# Side-chain changes in a nanobody designed against ribosomal protein L7ae

The target was 50S ribosomal protein L7ae from a candidate division KSB1 bacterium.

Target sequence: MLPENILPLLGLARRAGKIVIGHDAVRRVVREHGREILLIFAEDVAAAARRRVLYGATDVRQLTAATKQEWGNYWGRPEVGVFAVTDKNFAQGIFDKAGTAQDG

Starting nanobody, numbered sequentially along the chain: QVQLQESGGGLVQAGGSLRLSCAASGTIYENALRGWYRQAPGKEREFVATILKSGGAYYADSVKGRFTISRDNAKNTVYLQMNSLKPEDTAVYYCAVEYYSGGYYEYWGQGTQVTVSS

Backbone model:
Amino acid sequence: MLPENILPLLGLARRAGKIVIGHDAVRRVVREHGREILLIFAEDVAAAARRRVLYGATDVRQLTAATKQEWGNYWGRPEVGVFAVTDKNFAQGIFDKAGTAQDG
Amino acid sequence: QVQLQESGGGLVQAGGSLRLSCAASGTIYENALRGWYRQAPGKEREFVATILKSGGAYYADSVKGRFTISRDNAKNTVYLQMNSLKPEDTAVYYCAVEYYSGGYYEYWGQGTQVTVSS
């Protein structure tokens, strides 16, 4: 199930040019800007793929939510196993919102 | 249903300031974003600024430090203070409400023209 509480801000981050989609593109961003980004993994992403994205990274904030198919539908692709929020302010805002909306 | 009304646009010299307002009527969904977009002739509409109910604000890189978004909950109104205006800020400015509830929904005002002369 898509995390509806973060979707508006996530969509805004896309329109601001602050979203990177896919394992290869995300891996490059993680290597360049690890502390300033947020990674979002699908629940059903393979463990090996997750490890490959995180190889060499430290202190990268992460969320896990929804399936690859659900994220694929959201982003307009067949499947999306991982994507990144590449702006520090968007990343912080989305991460904080994911931590508080579950208490409702 | 949400209805949005922009005001405050106009003609201003480069370096000048304008304050845009967006009054909303109707019920706004709890997780909705309220913000501003702009569209210059021949270009795609682009994000300018948005503000959360909590007060957190987000800006396009091209306007950071010059524009400030704010909100007045009692008046159900969002403002965009535009300082140090440049000719490249010339556009029709639209206010918007965006949210997800089983799908993506967006509501737009009619737009207000901002023209910055050199």

All structures and effects on binding described here came from computation, with no experimental measurement.

## The hydrophobic patch around target L9 and L12

Against the starting design, the first incumbent, L33I+G102P likely lost on binding. The binder's L33, in CDR1, had rested against target P8, L9 and L12, while G102 in CDR3 only grazed target E4. The variant could not be placed reliably on the target. Isoleucine branches closer to the backbone than leucine and proline restricts a loop, so either change could have been responsible.

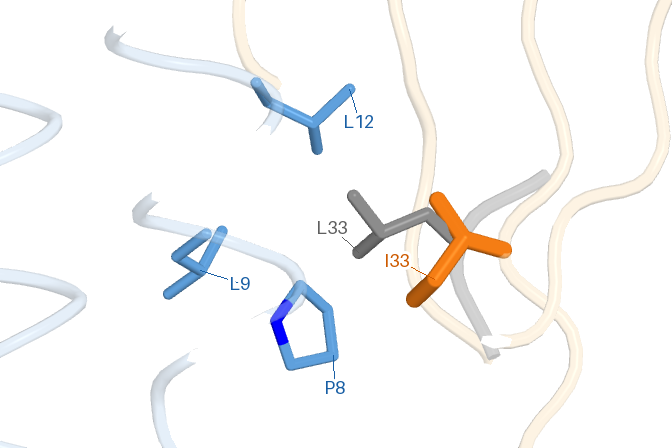
L33I beside target P8, L9 and L12, with the old side chain in gray, the new one in orange and target residues in blue. Only one of the repeated predictions is pictured each time, with dashes for its possible hydrogen bonds; the text follows the consensus of the predictions, so the two can differ.

L33T alone was likely a setback, and it too yielded no dependable binding geometry. Threonine is shorter than leucine and carries a hydroxyl, probably a poor match for the three nonpolar target residues that L33 had covered.

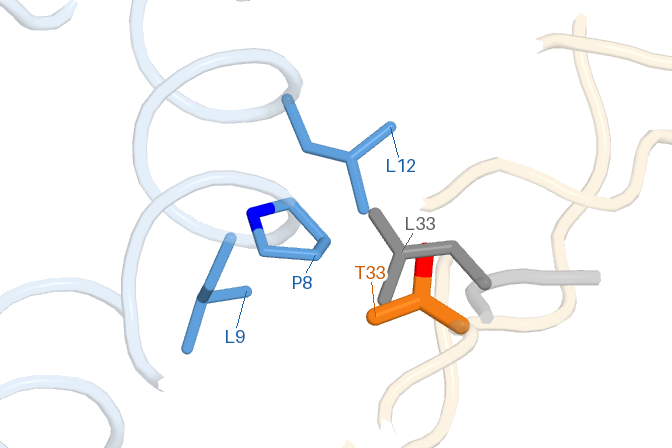
L33T with target P8, L9 and L12.

Compared with the incumbent, the Y58L variant was predicted to bind more weakly. The binder's Y58, in CDR2, had lain against target L9, N89 and F90, whereas the position of the leucine variant was uncertain. Leucine is hydrophobic too, which suggested that the breadth of the aromatic ring mattered.

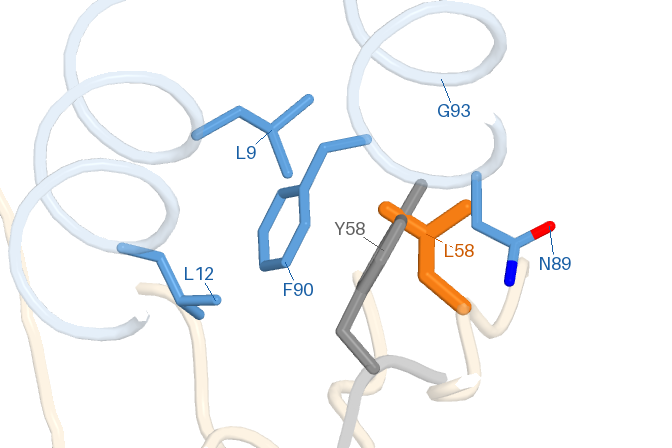
Y58L with target L9, L12, N89, F90 and G93.

The L33V+Y100M variant was expected to bind less tightly than the incumbent. Valine shortened the side chain facing target P8, L9 and L12, and methionine replaced a CDR3 ring that had leaned on target L7 and P8. No trustworthy complex emerged, and the two effects could not be separated.

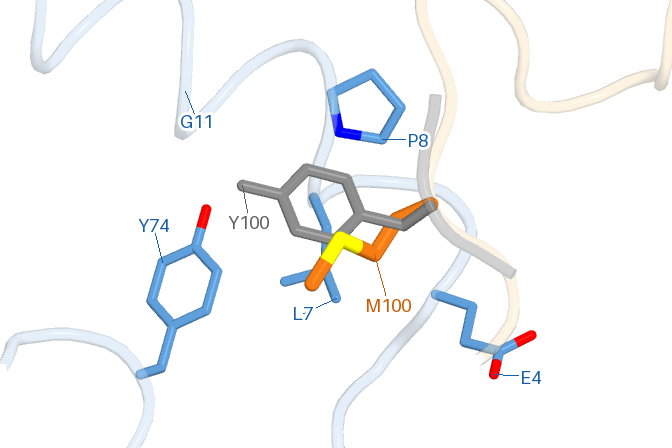
Y100M with target E4, L7, P8, G11 and Y74.

The model suggested that Y58F left recognition of the target about the same. Phenylalanine kept the contacts with target L9, N89 and F90 and added one with G93. The hydroxyl thus seemed dispensable as long as the ring remained. The incumbent was retained.

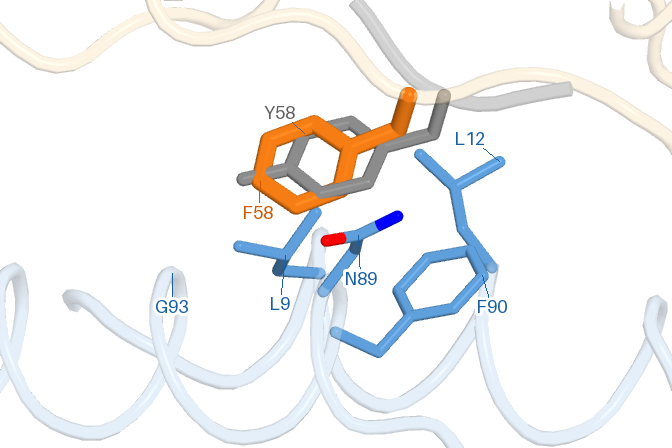
Y58F with target L9, L12, N89, F90 and G93.

With L33A, predicted binding was diminished, and the arrangement of the complex was unresolved. A methyl group presumably could not fill the space that leucine had occupied against target P8, L9 and L12. Since alanine is nonpolar, this implied a need for bulk as well.

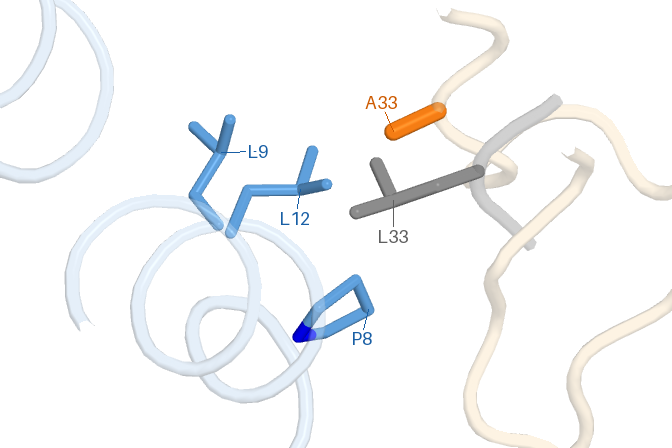
L33A with target P8, L9 and L12.

## CDR2 and the target surface from N89 to D96

Against the incumbent, G56R likely won on binding. The CDR2 glycine had made no lasting contact, but arginine hydrogen-bonded to target N89, lay across G93 and formed a salt bridge with D96. Nearby, the binder's L52 now met target L9, and the backbone of its A57 hydrogen-bonded to target N89. A long, positively charged side chain apparently reached an acidic partner that had gone unused. This variant became the incumbent.

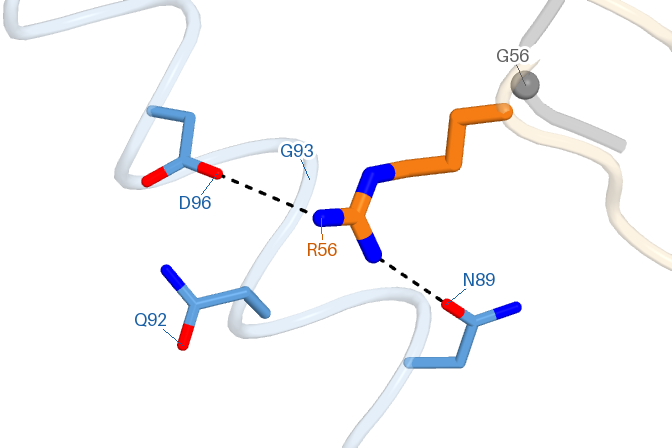
G56R with target N89, Q92, G93 and D96.

T50M+Y58F was likely an improvement, and both changes were carried forward. The partners stayed the same: binder position 50 touched target L12, and position 58 touched target L9, L12, N89 and F90. Methionine may have covered L12 more fully than the small, polar threonine. The earlier tie for Y58F pointed toward T50M, although methionine was never tested alone.

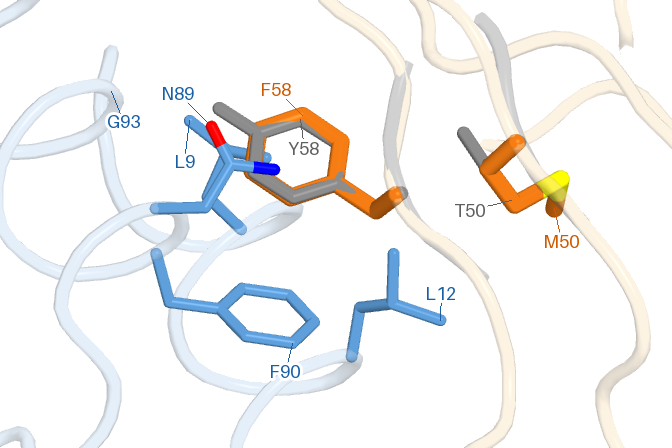
T50M+Y58F with target L9, L12, N89, F90 and G93.

Set beside the incumbent, the K53I+A57T variant was predicted to bind far more weakly, and it had no well-defined placement. The binder's K53 had lacked a stable target partner, and A57 had engaged target N89 only through its backbone. Two β-branched residues might have distorted CDR2, but the contacts did not explain a loss this large.

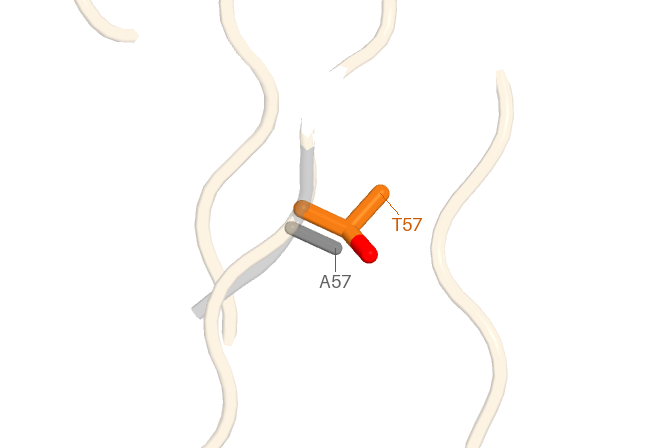
A57T, with no target residue near enough to be drawn.

The R56S variant was expected to bind less tightly than the incumbent. Arginine had engaged target N89, Q92, G93 and D96, and serine held none of them steadily. The binder's F58 also exchanged its contact with target L12 for one with G93. A short polar group evidently could not replace arginine's reach and charge.

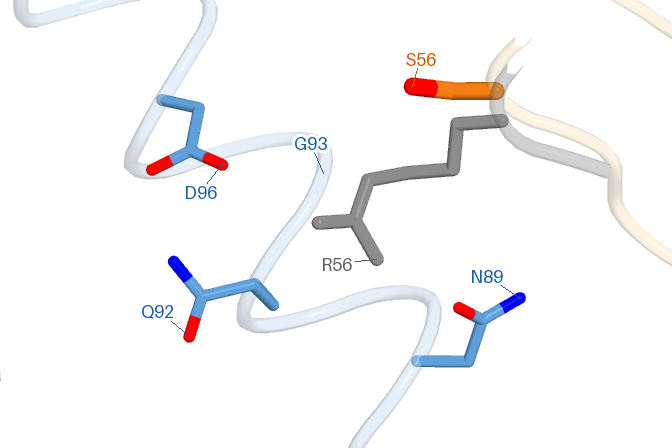
R56S with target N89, Q92, G93 and D96.

## The patch around target P8 and its neighbors

The model suggested that L33F+Y100S severely hindered recognition, leaving no credible bound arrangement. Phenylalanine may have crowded the site at target P8, L9 and L12, while serine removed the ring that had covered target E4, L7 and P8. Neither change was examined separately.

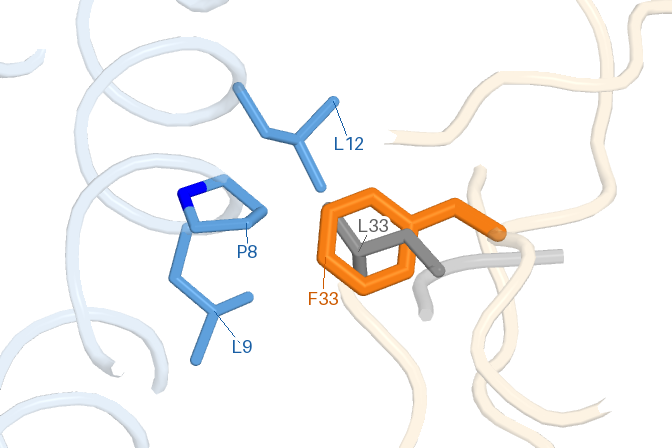
L33F with target P8, L9 and L12.

With L33Y+R56Y, predicted binding was greatly diminished, and the variant could not be positioned with confidence. One tyrosine put a bulky ring where leucine had fitted against target P8, L9 and L12. The other removed the charge that had paired with target D96. Both plausibly contributed.

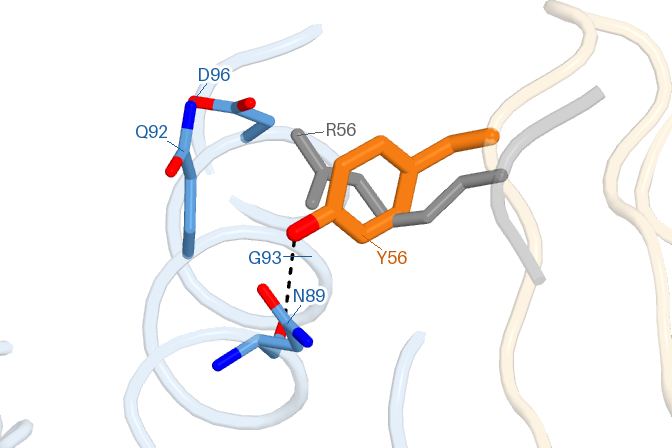
R56Y with target N89, Q92, G93 and D96.

Against the incumbent, R34M+Y100W likely won on binding. Position 34 in CDR1 had no persistent target contact before or after. Tryptophan kept the tyrosine's contacts with target E4, L7 and P8 and extended to Y74. In addition, the backbone of the binder's E30 hydrogen-bonded to target K97, and its N31 met target N5. The larger ring was the more direct explanation, though an indirect effect of R34M could not be excluded. Both changes entered the incumbent.

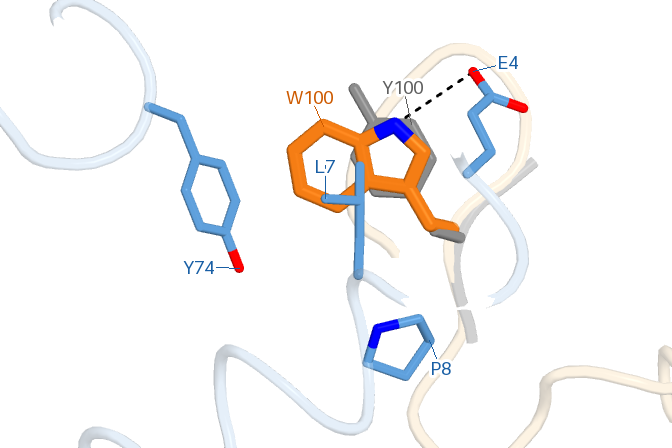
Y100W with target E4, L7, P8 and Y74.

## The rim at target K97 and the adjoining CDR2 contacts

E30D+K53I was likely a wash and was not adopted. Aspartate in CDR1 kept the backbone hydrogen bond to target K97 and added a salt bridge to it, while binder position 53 still had no steady partner. Ion pairs at an exposed edge often gain little because water competes for both charges. The tolerance of K53I here cast suspicion on A57T in the earlier pairing, although the backgrounds differed.

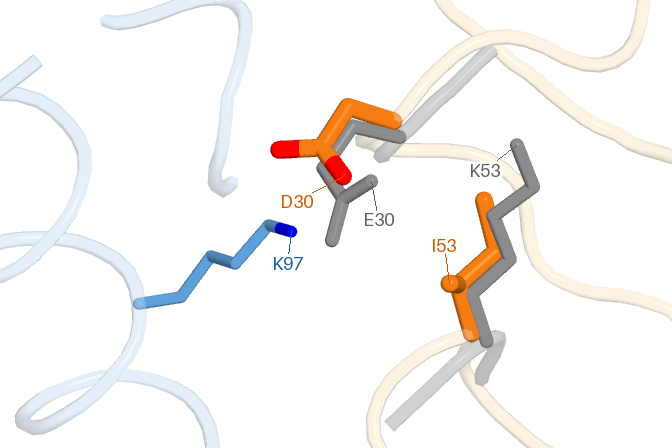
E30D+K53I with target K97.

The L52D variant and the incumbent were predicted to bind about equally. The binder's L52 had touched target L9 and K97. Aspartate stayed against K97 and formed a salt bridge with it, but the L9 contact disappeared, as did the hydrogen bond from the binder's E30 backbone to K97. Gains and losses may have cancelled, and leucine was kept.

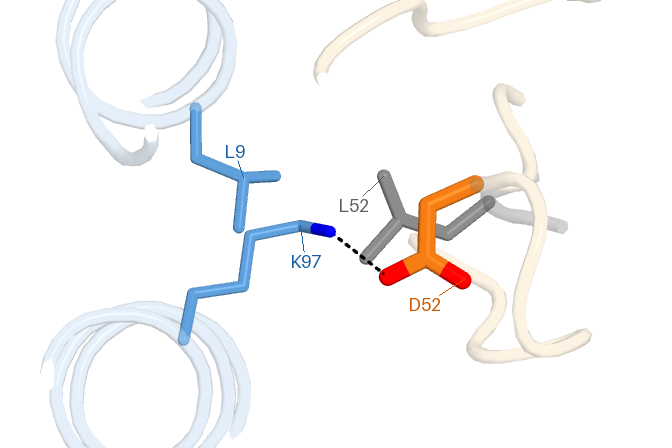
L52D with target L9 and K97.

The E30D+Y104H variant was expected to bind about as well as the incumbent, which again stayed. This time aspartate made only the backbone hydrogen bond to target K97, so its earlier salt bridge appeared unreliable. Neither tyrosine nor histidine at CDR3 position 104 engaged the target consistently.

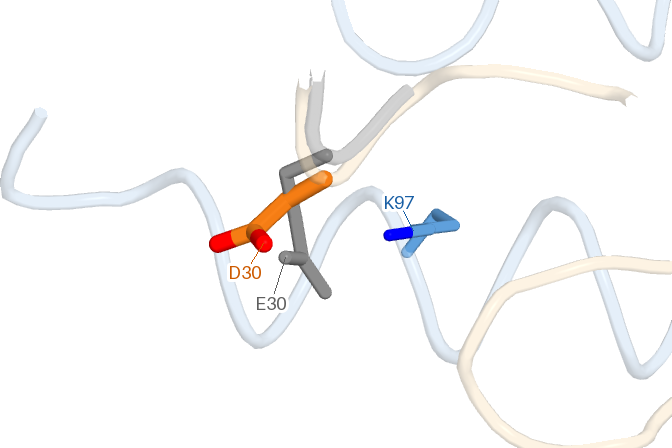
E30D with target K97.

The model suggested that R56K+F58V strongly hindered recognition. The binder shifted, and lysine lay against target L9, L12 and F90, abandoning arginine's interactions with N89, Q92, G93 and D96. Valine touched target L12, A16 and F90 but lost L9 and N89.

Elsewhere, the binder's L33 traded target P8 for G11, its F47 gained target R15 and its L52 gained target P8, while its E30 and N31 lost target K97 and N5, respectively. These new contacts evidently did not compensate. Keeping a positive charge at position 56 was insufficient, at least when the ring at 58 was also removed.

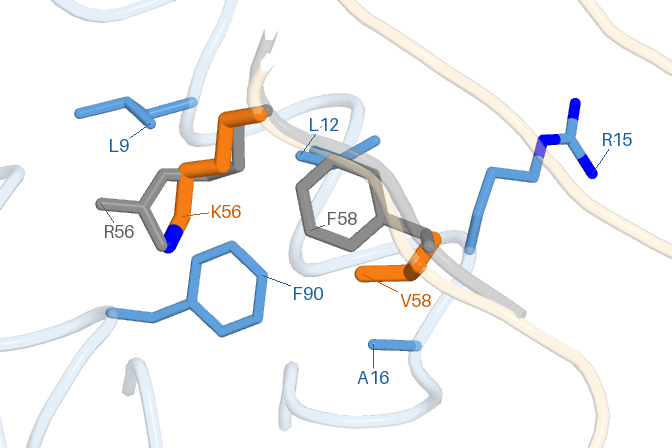
R56K+F58V with target L9, L12, R15, A16 and F90, the old binder superimposed on the new pose.

## The interface as a whole

The best design combined R34M, T50M, G56R, Y58F and Y100W. It was predicted to bind far better than the starting nanobody, with moderate confidence in the modelled interface.

Final sequence: QVQLQESGGGLVQAGGSLRLSCAASGTIYENALMGWYRQAPGKEREFVAMILKSGRAFYADSVKGRFTISRDNAKNTVYLQMNSLKPEDTAVYYCAVEYWSGGYYEYWGQGTQVTVSS

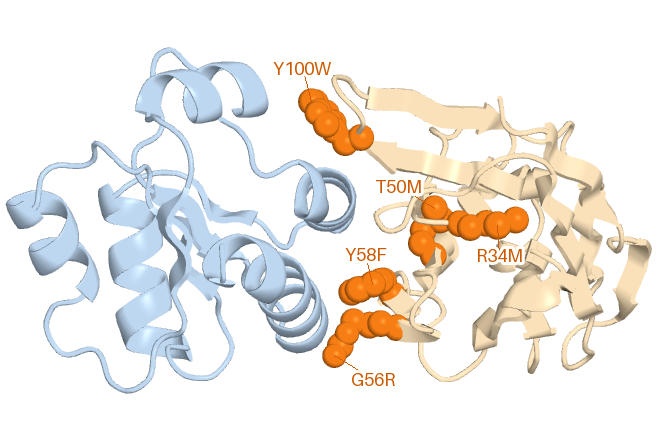
The final complex, with the target in pale blue, the binder in pale orange and side chains that differ from the start as orange spheres.

The predictions favored a closely fitted nonpolar cover over target P8, L9, L12 and F90. In the binder, this meant leucine at 33, where every variant carrying a replacement fared worse, an aromatic ring at 58 and probably methionine at 50. Beside this core, they favored arginine at 56, reaching target N89 and D96, and a large aromatic at 100, probably best as tryptophan extending to target Y74.

The binder's Y37 and E98 engaged target R15, its F47 covered target L12 and A16, and its D61 paired with target K18. These contacts were present in both the starting and final designs, but their importance was untested.

The predictions argued against shrinking or enlarging binder residue 33, removing the rings at 58 or 100, giving up arginine at 56 and, more tentatively, placing threonine at 57. Acidic changes near target K97 brought no clear predicted benefit.